Substitutions in a minibinder against an Emticicia HTH LytTR-type domain-containing protein

Target sequence: MKTIENANQVSIGGRQKVCPNEVIMLQADVNYSIIHLSDGTKLIVATTLKKLEERFRQFAFIRMNKSYLVNQQFVVEEHENAMKLSNSIIINFSRRRGRNWKERQTL

Starting binder: QNYSEKELIEIAAKDKSMSAQLFAIFKYVFKNVPRSKLTRDVMVSKSKEFIAILEKKGVISKKRAKELRDRVEAQAEEFSPNDDDD

Predicted structure:
Amino acid sequence: MKTIENANQVSIGGRQKVCPNEVIMLQADVNYSIIHLSDGTKLIVATTLKKLEERFRQFAFIRMNKSYLVNQQFVVEEHENAMKLSNSIIINFSRRRGRNWKERQTL
Amino acid sequence: QNYSEKELIEIAAKDKSMSAQLFAIFKYVFKNVPRSKLTRDVMVSKSKEFIAILEKKGVISKKRAKELRDRVEAQAEEFSPNDDDD
């Protein structure tokens, strides 16, 4: 089987691009972002999570809170107000975002 | 996570990849500059301060120091001082 490599690369700043299917999550830390790749590599950029969220909008990423943007592909458990990722990290929704997520699930 | 300056130097020395060294540089910047005072120019100048420390201590070569300065400047092109959306 010829794997269709994700030809859609996303610019993350600093002349770097990533394939969304390699990204477990993006994490905001003050005014910079850490991109956690599936191979354990961490990339760091000065691009804010807000800007990165816009660039990843067409892919299945969920903004959990102001600090985390999570790839649905890597969610292994969905809890009432949290998601567990394949790297065993559990991330909670903010109160507002948790309400919005629940409403979407019932529509 | 708070890293000491010594720990950041150790990170950059142990893992000589561009990613690890940029991580150490940005952690140094955000450790030493309050968020309210962080501008594009301050981010670049403080980053170059740490790069100079790494070069002086022999952690990075002159060539790598130039590569890191160039990457910091490229990163600064998209810098936004505030992103508070929650």

Every structure and binding outcome here is a computed prediction, and none has been measured.

1. Binder Glu78 hydrogen-bonds to target Thr47 and Lys51 and pairs with Arg55, while binder Asp85 pairs with target Arg63. What follows from changing Glu78 to Asp and Asp85 to Asn? The predicted effect is positive, and this design becomes the parent, the best so far, on which further substitutions are made. Asp78 keeps the salt bridge and rests against target Gly13 and Thr47. Asn85 settles against target Ala28, Val30 and Thr48, hydrogen-bonding to the backbone of Val30, Tyr32 and Leu49. An amide, which both donates and accepts hydrogen bonds, probably suits this backbone, though either substitution could explain the gain.

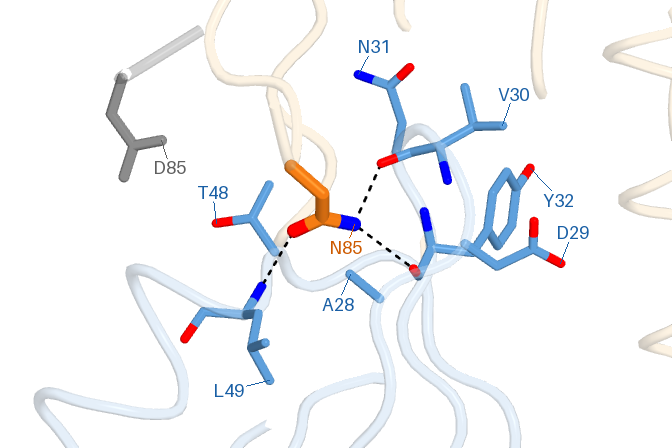
Asp85 to Asn near target Val30, Tyr32 and Thr48, with the old binder laid onto the new pose, the old side chain gray, the new one orange and target residues blue. These views use one predicted model apiece and draw its polar contacts as dashes; only those that persist from model to model count as bonds in the text.

2. Binder Glu77 and Asp78 form salt bridges with target Arg15 and Arg55, respectively. What if both become Leu? The predicted effect is strongly negative, and the parent stays. No reliable binding arrangement emerges, plausibly because leucine offers nothing to match the arginines' charge.

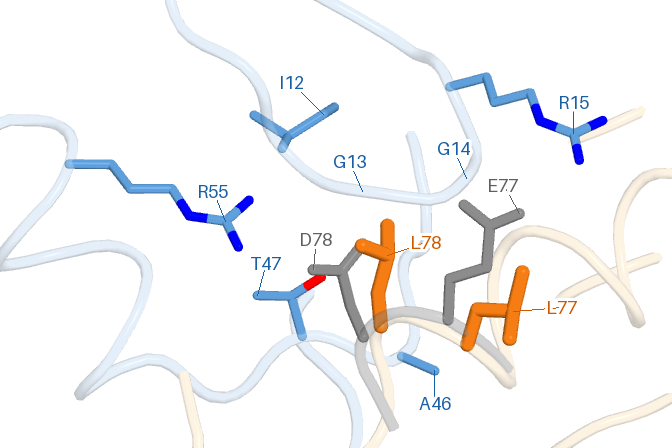
Glu77 to Leu and Asp78 to Leu, laid onto the parent's pose near target Arg15, Thr47 and Arg55.

3. Binder Phe26 lies against target Tyr32 and Ile44, and binder Arg71 grazes target Gly14 and Gln16. How does a design with Phe26 to Leu and Arg71 to Val fare? The pair is predicted to be harmful and is dropped. Leu26 reaches target Ile44 but not Tyr32, and Val71 has no lasting contact. The larger ring may be needed to span this hydrophobic patch, although losing the arginine could also matter.

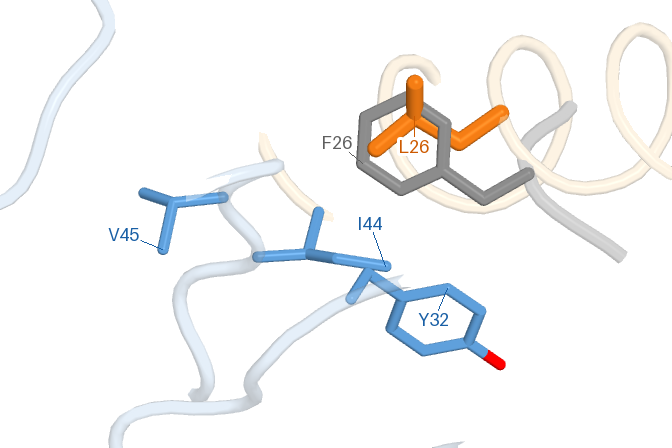
Phe26 to Leu beside target Tyr32, Ile44 and Val45.

4. Binder Ser19 hydrogen-bonds to the backbone of target Lys42. What does Ser19 to Arg do? Its predicted effect is negative, so serine stays. Arg19 leans on target Leu43 instead, and binder Gln75 loses its bond to the backbone of target Ile44. The long side chain may shift how the binder sits on this strand.

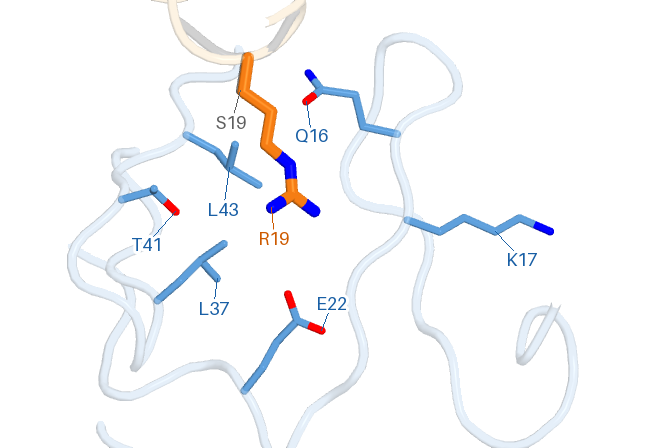
Ser19 to Arg near target Thr41 and Leu43, with the old binder laid onto the new pose.

5. Binder Arg35, in a loop, touches target Val30. What comes of Arg35 to Gln? It is predicted to be harmless but brings no gain, and the parent is retained. Gln35 only brushes target Val30 and Asn31, while binder Asn85 loses some contact with Val30. A positive charge at position 35 appears dispensable.

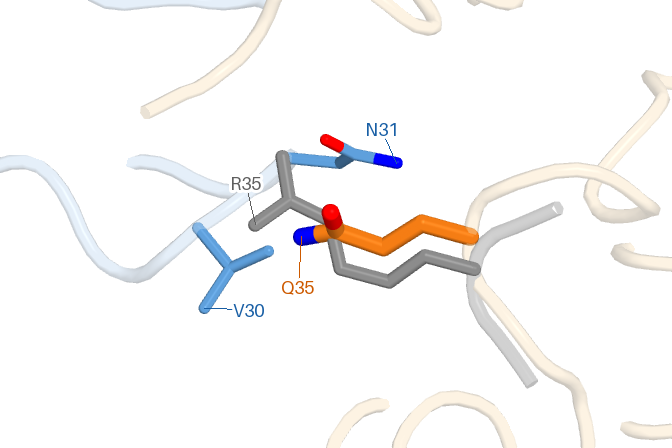
Arg35 to Gln beside target Val30 and Asn31.

6. Binder Ser19 bonds to the backbone of target Lys42, and binder Ala74 sits against target Gly14 and Arg15. What happens with Ser19 to Leu and Ala74 to Asp? Together they are predicted to be harmful, and neither is kept. Leu19 contacts target Lys42 and Ile44, and Asp74 adds a salt bridge to target Arg15. However, binder Phe23 leaves target Ile44, and the main-chain bond between binder Asn85 and target Val30 disappears. These losses, with that of the serine's bond, may outweigh the new contacts.

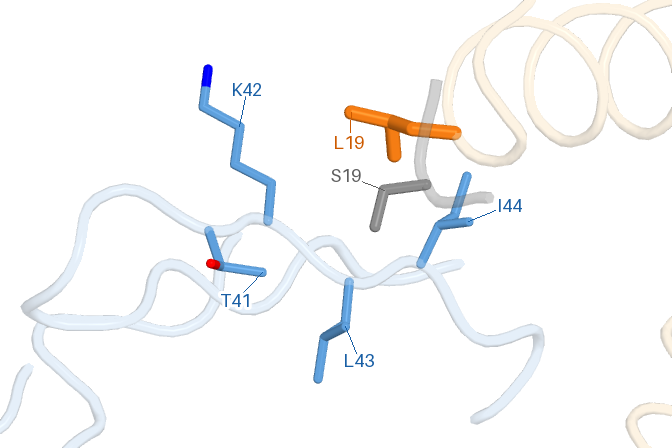
Ser19 to Leu beside target Lys42, Leu43 and Ile44.

7. Binder Phe79 lightly touches target Asn31 and Ala46. What if Phe79 to Gln is combined with Ser19 to Ala, at the binder's contact with target Lys42? The design is predicted to be very harmful and is set aside. It has no dependable placement on the target. Loss of the ring, the hydroxyl or both could be responsible.

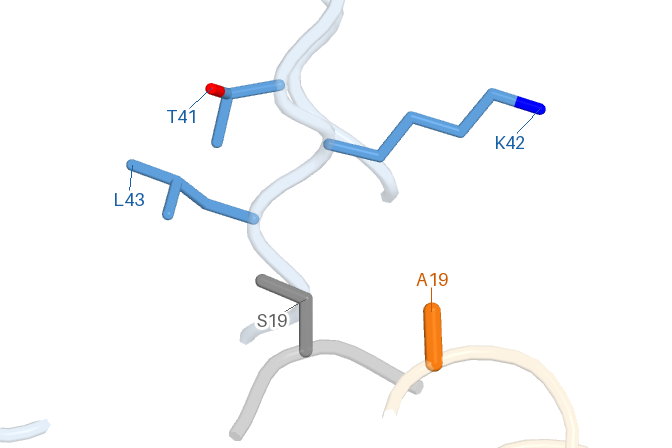
Ser19 to Ala, laid onto the parent's pose near target Thr41, Lys42 and Leu43.

8. Binder Asp78 meets target Gly13, Thr47 and Arg55, while the binder's terminal Asp86 skims target Lys66. How do Asp78 to Pro and Asp86 to Glu affect the design? The predicted effect is strongly negative, leaving the parent in place. No convincing complex is modelled. Proline is the likelier cause, since it removes a charge and can distort the fourth helix, but it is not tested alone.

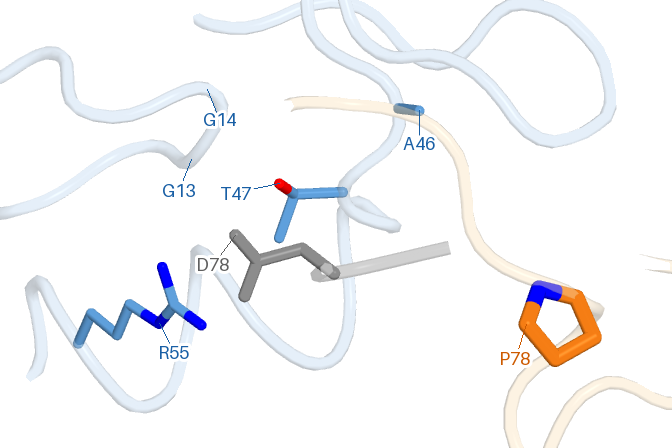
Asp78 to Pro, laid onto the parent's pose near target Gly13, Thr47 and Arg55.

9. Binder Gln75, in the fourth helix, contacts target Gly14 and Val45 and bonds to the backbone of Ile44 and Ala46. What is the effect of Gln75 to Thr? It is predicted to be helpful and enters the parent. Thr75 keeps only the contact with target Val45. Binder Arg71 and Asp78 gain hydrogen bonds to the backbone of target Gly14, though Asp78 gives up its salt bridge and binder Ser19 trades its hydrogen bond for packing. The shorter, branched side chain may let the helix seat better against this target loop.

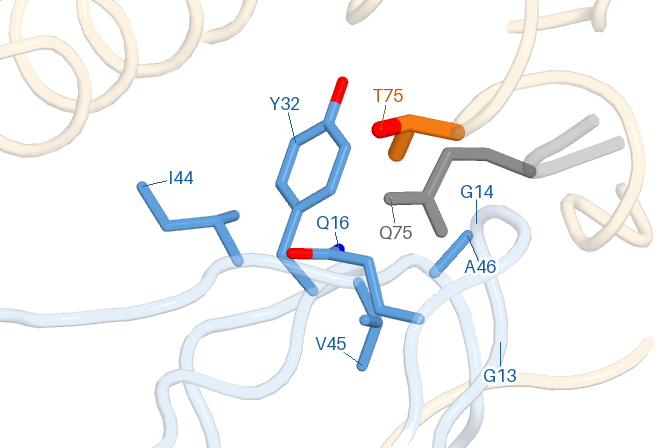
Gln75 to Thr among target Gly14, Ile44, Val45 and Ala46.

10. Binder Thr75 rests on target Val45, and binder Asp84 grazes target Val30, Asn31 and Thr48. What about Thr75 to Ser with Asp84 to Pro? The predicted effect is negative, and the parent stands. Pro84 lies against target Thr48 and Lys50, but Ser75 loses target Val45 and binder Asp78 loses its bond to target Gly14. Threonine's methyl group may supply useful packing, though the paired substitutions leave this uncertain.

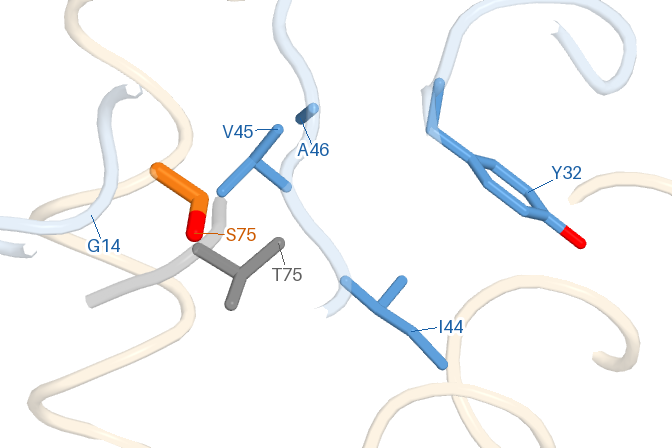
Thr75 to Ser near target Gly14, Val45 and Ala46.

11. Binder Arg35 now makes only glancing contact with target Asn31. How does Arg35 to Glu fare? The charge reversal is predicted to be harmful and is discarded. Glu35 finds no stable partner, and binder Asn85 loses its main-chain bond to target Val30. Glutamine is tolerated despite the same loss, so the negative charge is the likelier problem.

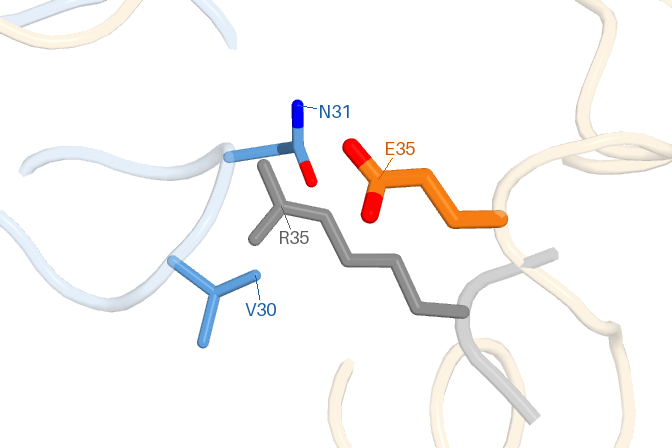
Arg35 to Glu beside target Val30 and Asn31.

12. Binder Phe30, in the second helix, lies against target Asn31 and Tyr32. What does Phe30 to Asp bring? The predicted effect is positive, making this the new parent. Asp30 hydrogen-bonds to target Asn31, and binder Thr75 gains contact with target Ala46, while binder Arg71 loses its hold on target Gly14 and Gln16. A small polar group may suit the neighbourhood of the target's amide better than a bulky ring.

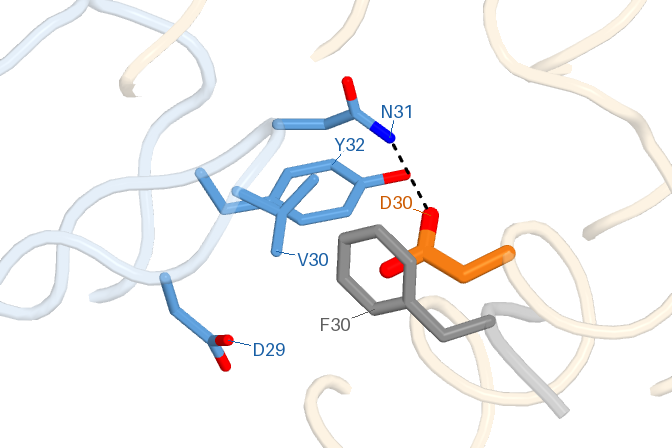
Phe30 to Asp beside target Asn31 and Tyr32.

13. Binder Phe23 just reaches target Asp29 and Ile44. What results from Phe23 to Tyr? The predicted effect is neutral, and the parent keeps phenylalanine. Tyr23 rests against target Ile34, but this contact seems to add little.

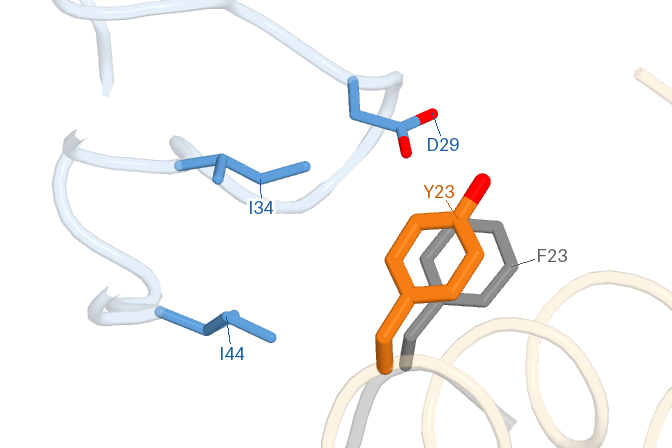
Phe23 to Tyr near target Asp29, Ile34 and Ile44.

14. Binder Gln1 has no persistent contact with the target. What happens on changing Gln1 to Lys? The substitution is predicted to be harmless, without benefit, and is not carried forward. Lys1 also lacks a regular partner, which probably explains the result despite small shifts elsewhere.

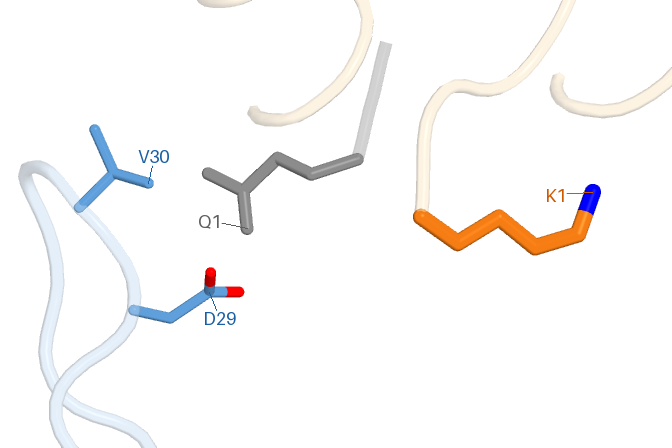
Gln1 to Lys, shown with target Asp29 and Val30.

15. In the current parent, binder Arg35 touches and hydrogen-bonds to target Asn31, while binder Asp84 skims target Val30, Asn31 and Thr48. What do Arg35 to Gln and Asp84 to Pro do together? They are predicted to be helpful, and both join the parent. Gln35 keeps the bond to target Asn31, although binder Asp30 loses its own, and Pro84 makes only light contact. Binder Phe79 gains target Tyr32, and binder Asn85 gains a bond to the backbone of target Val30. Proline may steady the binder's tail. Neither substitution belongs to an earlier improvement, so the benefit may depend on their pairing or on this parent.

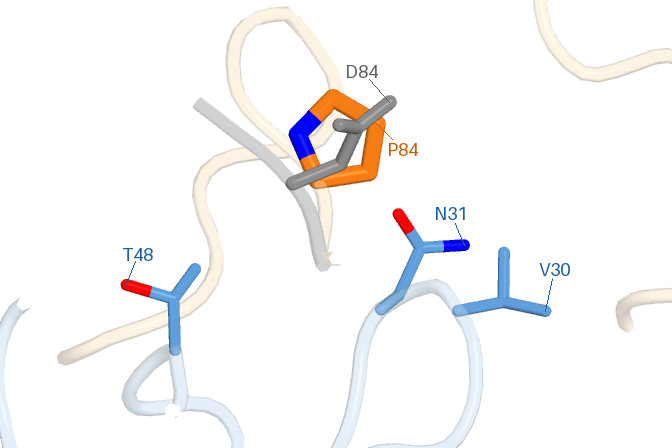
Asp84 to Pro near target Val30, Asn31 and Thr48.

16. Binder Phe79 now nestles against target Asn31, Tyr32 and Ala46. What follows from Phe79 to Val? The predicted effect is negative, so phenylalanine remains. Val79 only brushes target Ala46, and binder Gln35 and Asn85 lose hydrogen bonds to target Asn31 and Val30, respectively. Valine is probably too short to fill the ring's place, and a need for that ring also fits the earlier design containing Gln79.

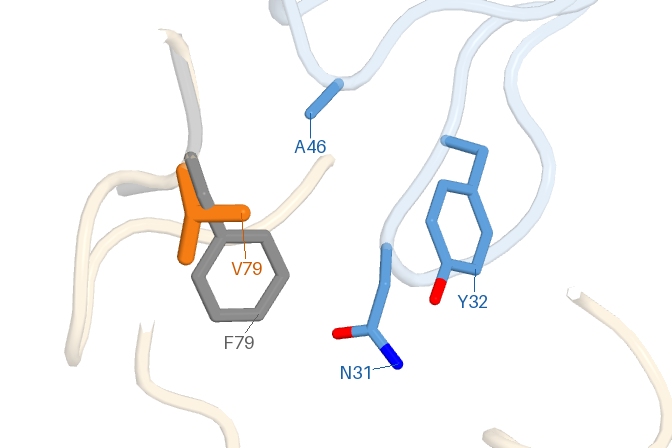
Phe79 to Val beside target Asn31, Tyr32 and Ala46.

17. Binder Met43 grazes target Tyr32, and binder Asn85 bonds to the backbone of target Val30, Tyr32 and Leu49. How do Met43 to Phe and Asn85 to Phe fare? The pair is predicted to be harmful and is not adopted. Phe43 presses on target Tyr32, while Phe85 moves to target Asn31 and Ala46 without the asparagine's hydrogen bonds. Their loss is the likely cost, though position 43 may contribute.

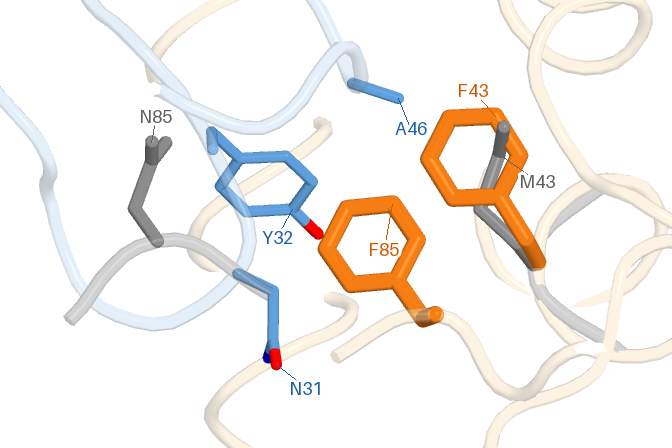
Asn85 to Phe and Met43 to Phe near target Asn31, Tyr32 and Ala46, with the old binder laid onto the new pose.

Design 15 is the best overall, with a confidently modelled interface and predicted binding far better than the starting binder's. It carries Phe30 to Asp, Arg35 to Gln, Gln75 to Thr, Glu78 to Asp, Asp84 to Pro and Asp85 to Asn.

Final binder: QNYSEKELIEIAAKDKSMSAQLFAIFKYVDKNVPQSKLTRDVMVSKSKEFIAILEKKGVISKKRAKELRDRVEATAEDFSPNDPND

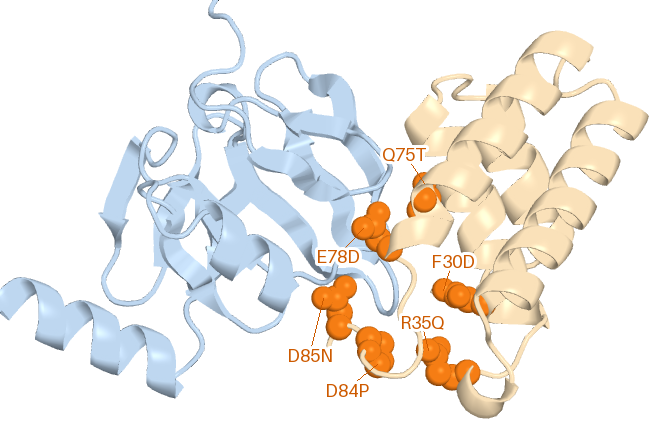
The whole final complex, with the target pale blue, the binder pale orange and side chains that differ from the start as orange spheres.

Against this target, the predictions favor aromatic packing combined with compact polar groups that reach the target's backbone. Binder Phe26 and Phe79 cover target Tyr32, Ile44 and Ala46, while the amide of binder Asn85 suits the backbone around target Val30, Tyr32 and Leu49. Along the binder's fourth helix, they favor Thr75 against target Val45, and the acids Glu77 and Asp78 beside target Arg15 and Gly14. They also favor a small Ser19 by target Lys42, polar Asp30 and Gln35 near target Asn31 and, in that setting, Pro84 in the tail.

The predictions argue against arginine at binder position 19, glutamate at 35 and valine at 79. With less certainty, because the evidence comes from paired substitutions, they also disfavor removing the ring at 26, trimming Thr75 to Ser, replacing the acids at 77 and 78 with nonpolar residues, and putting a hydrophobic ring at 85.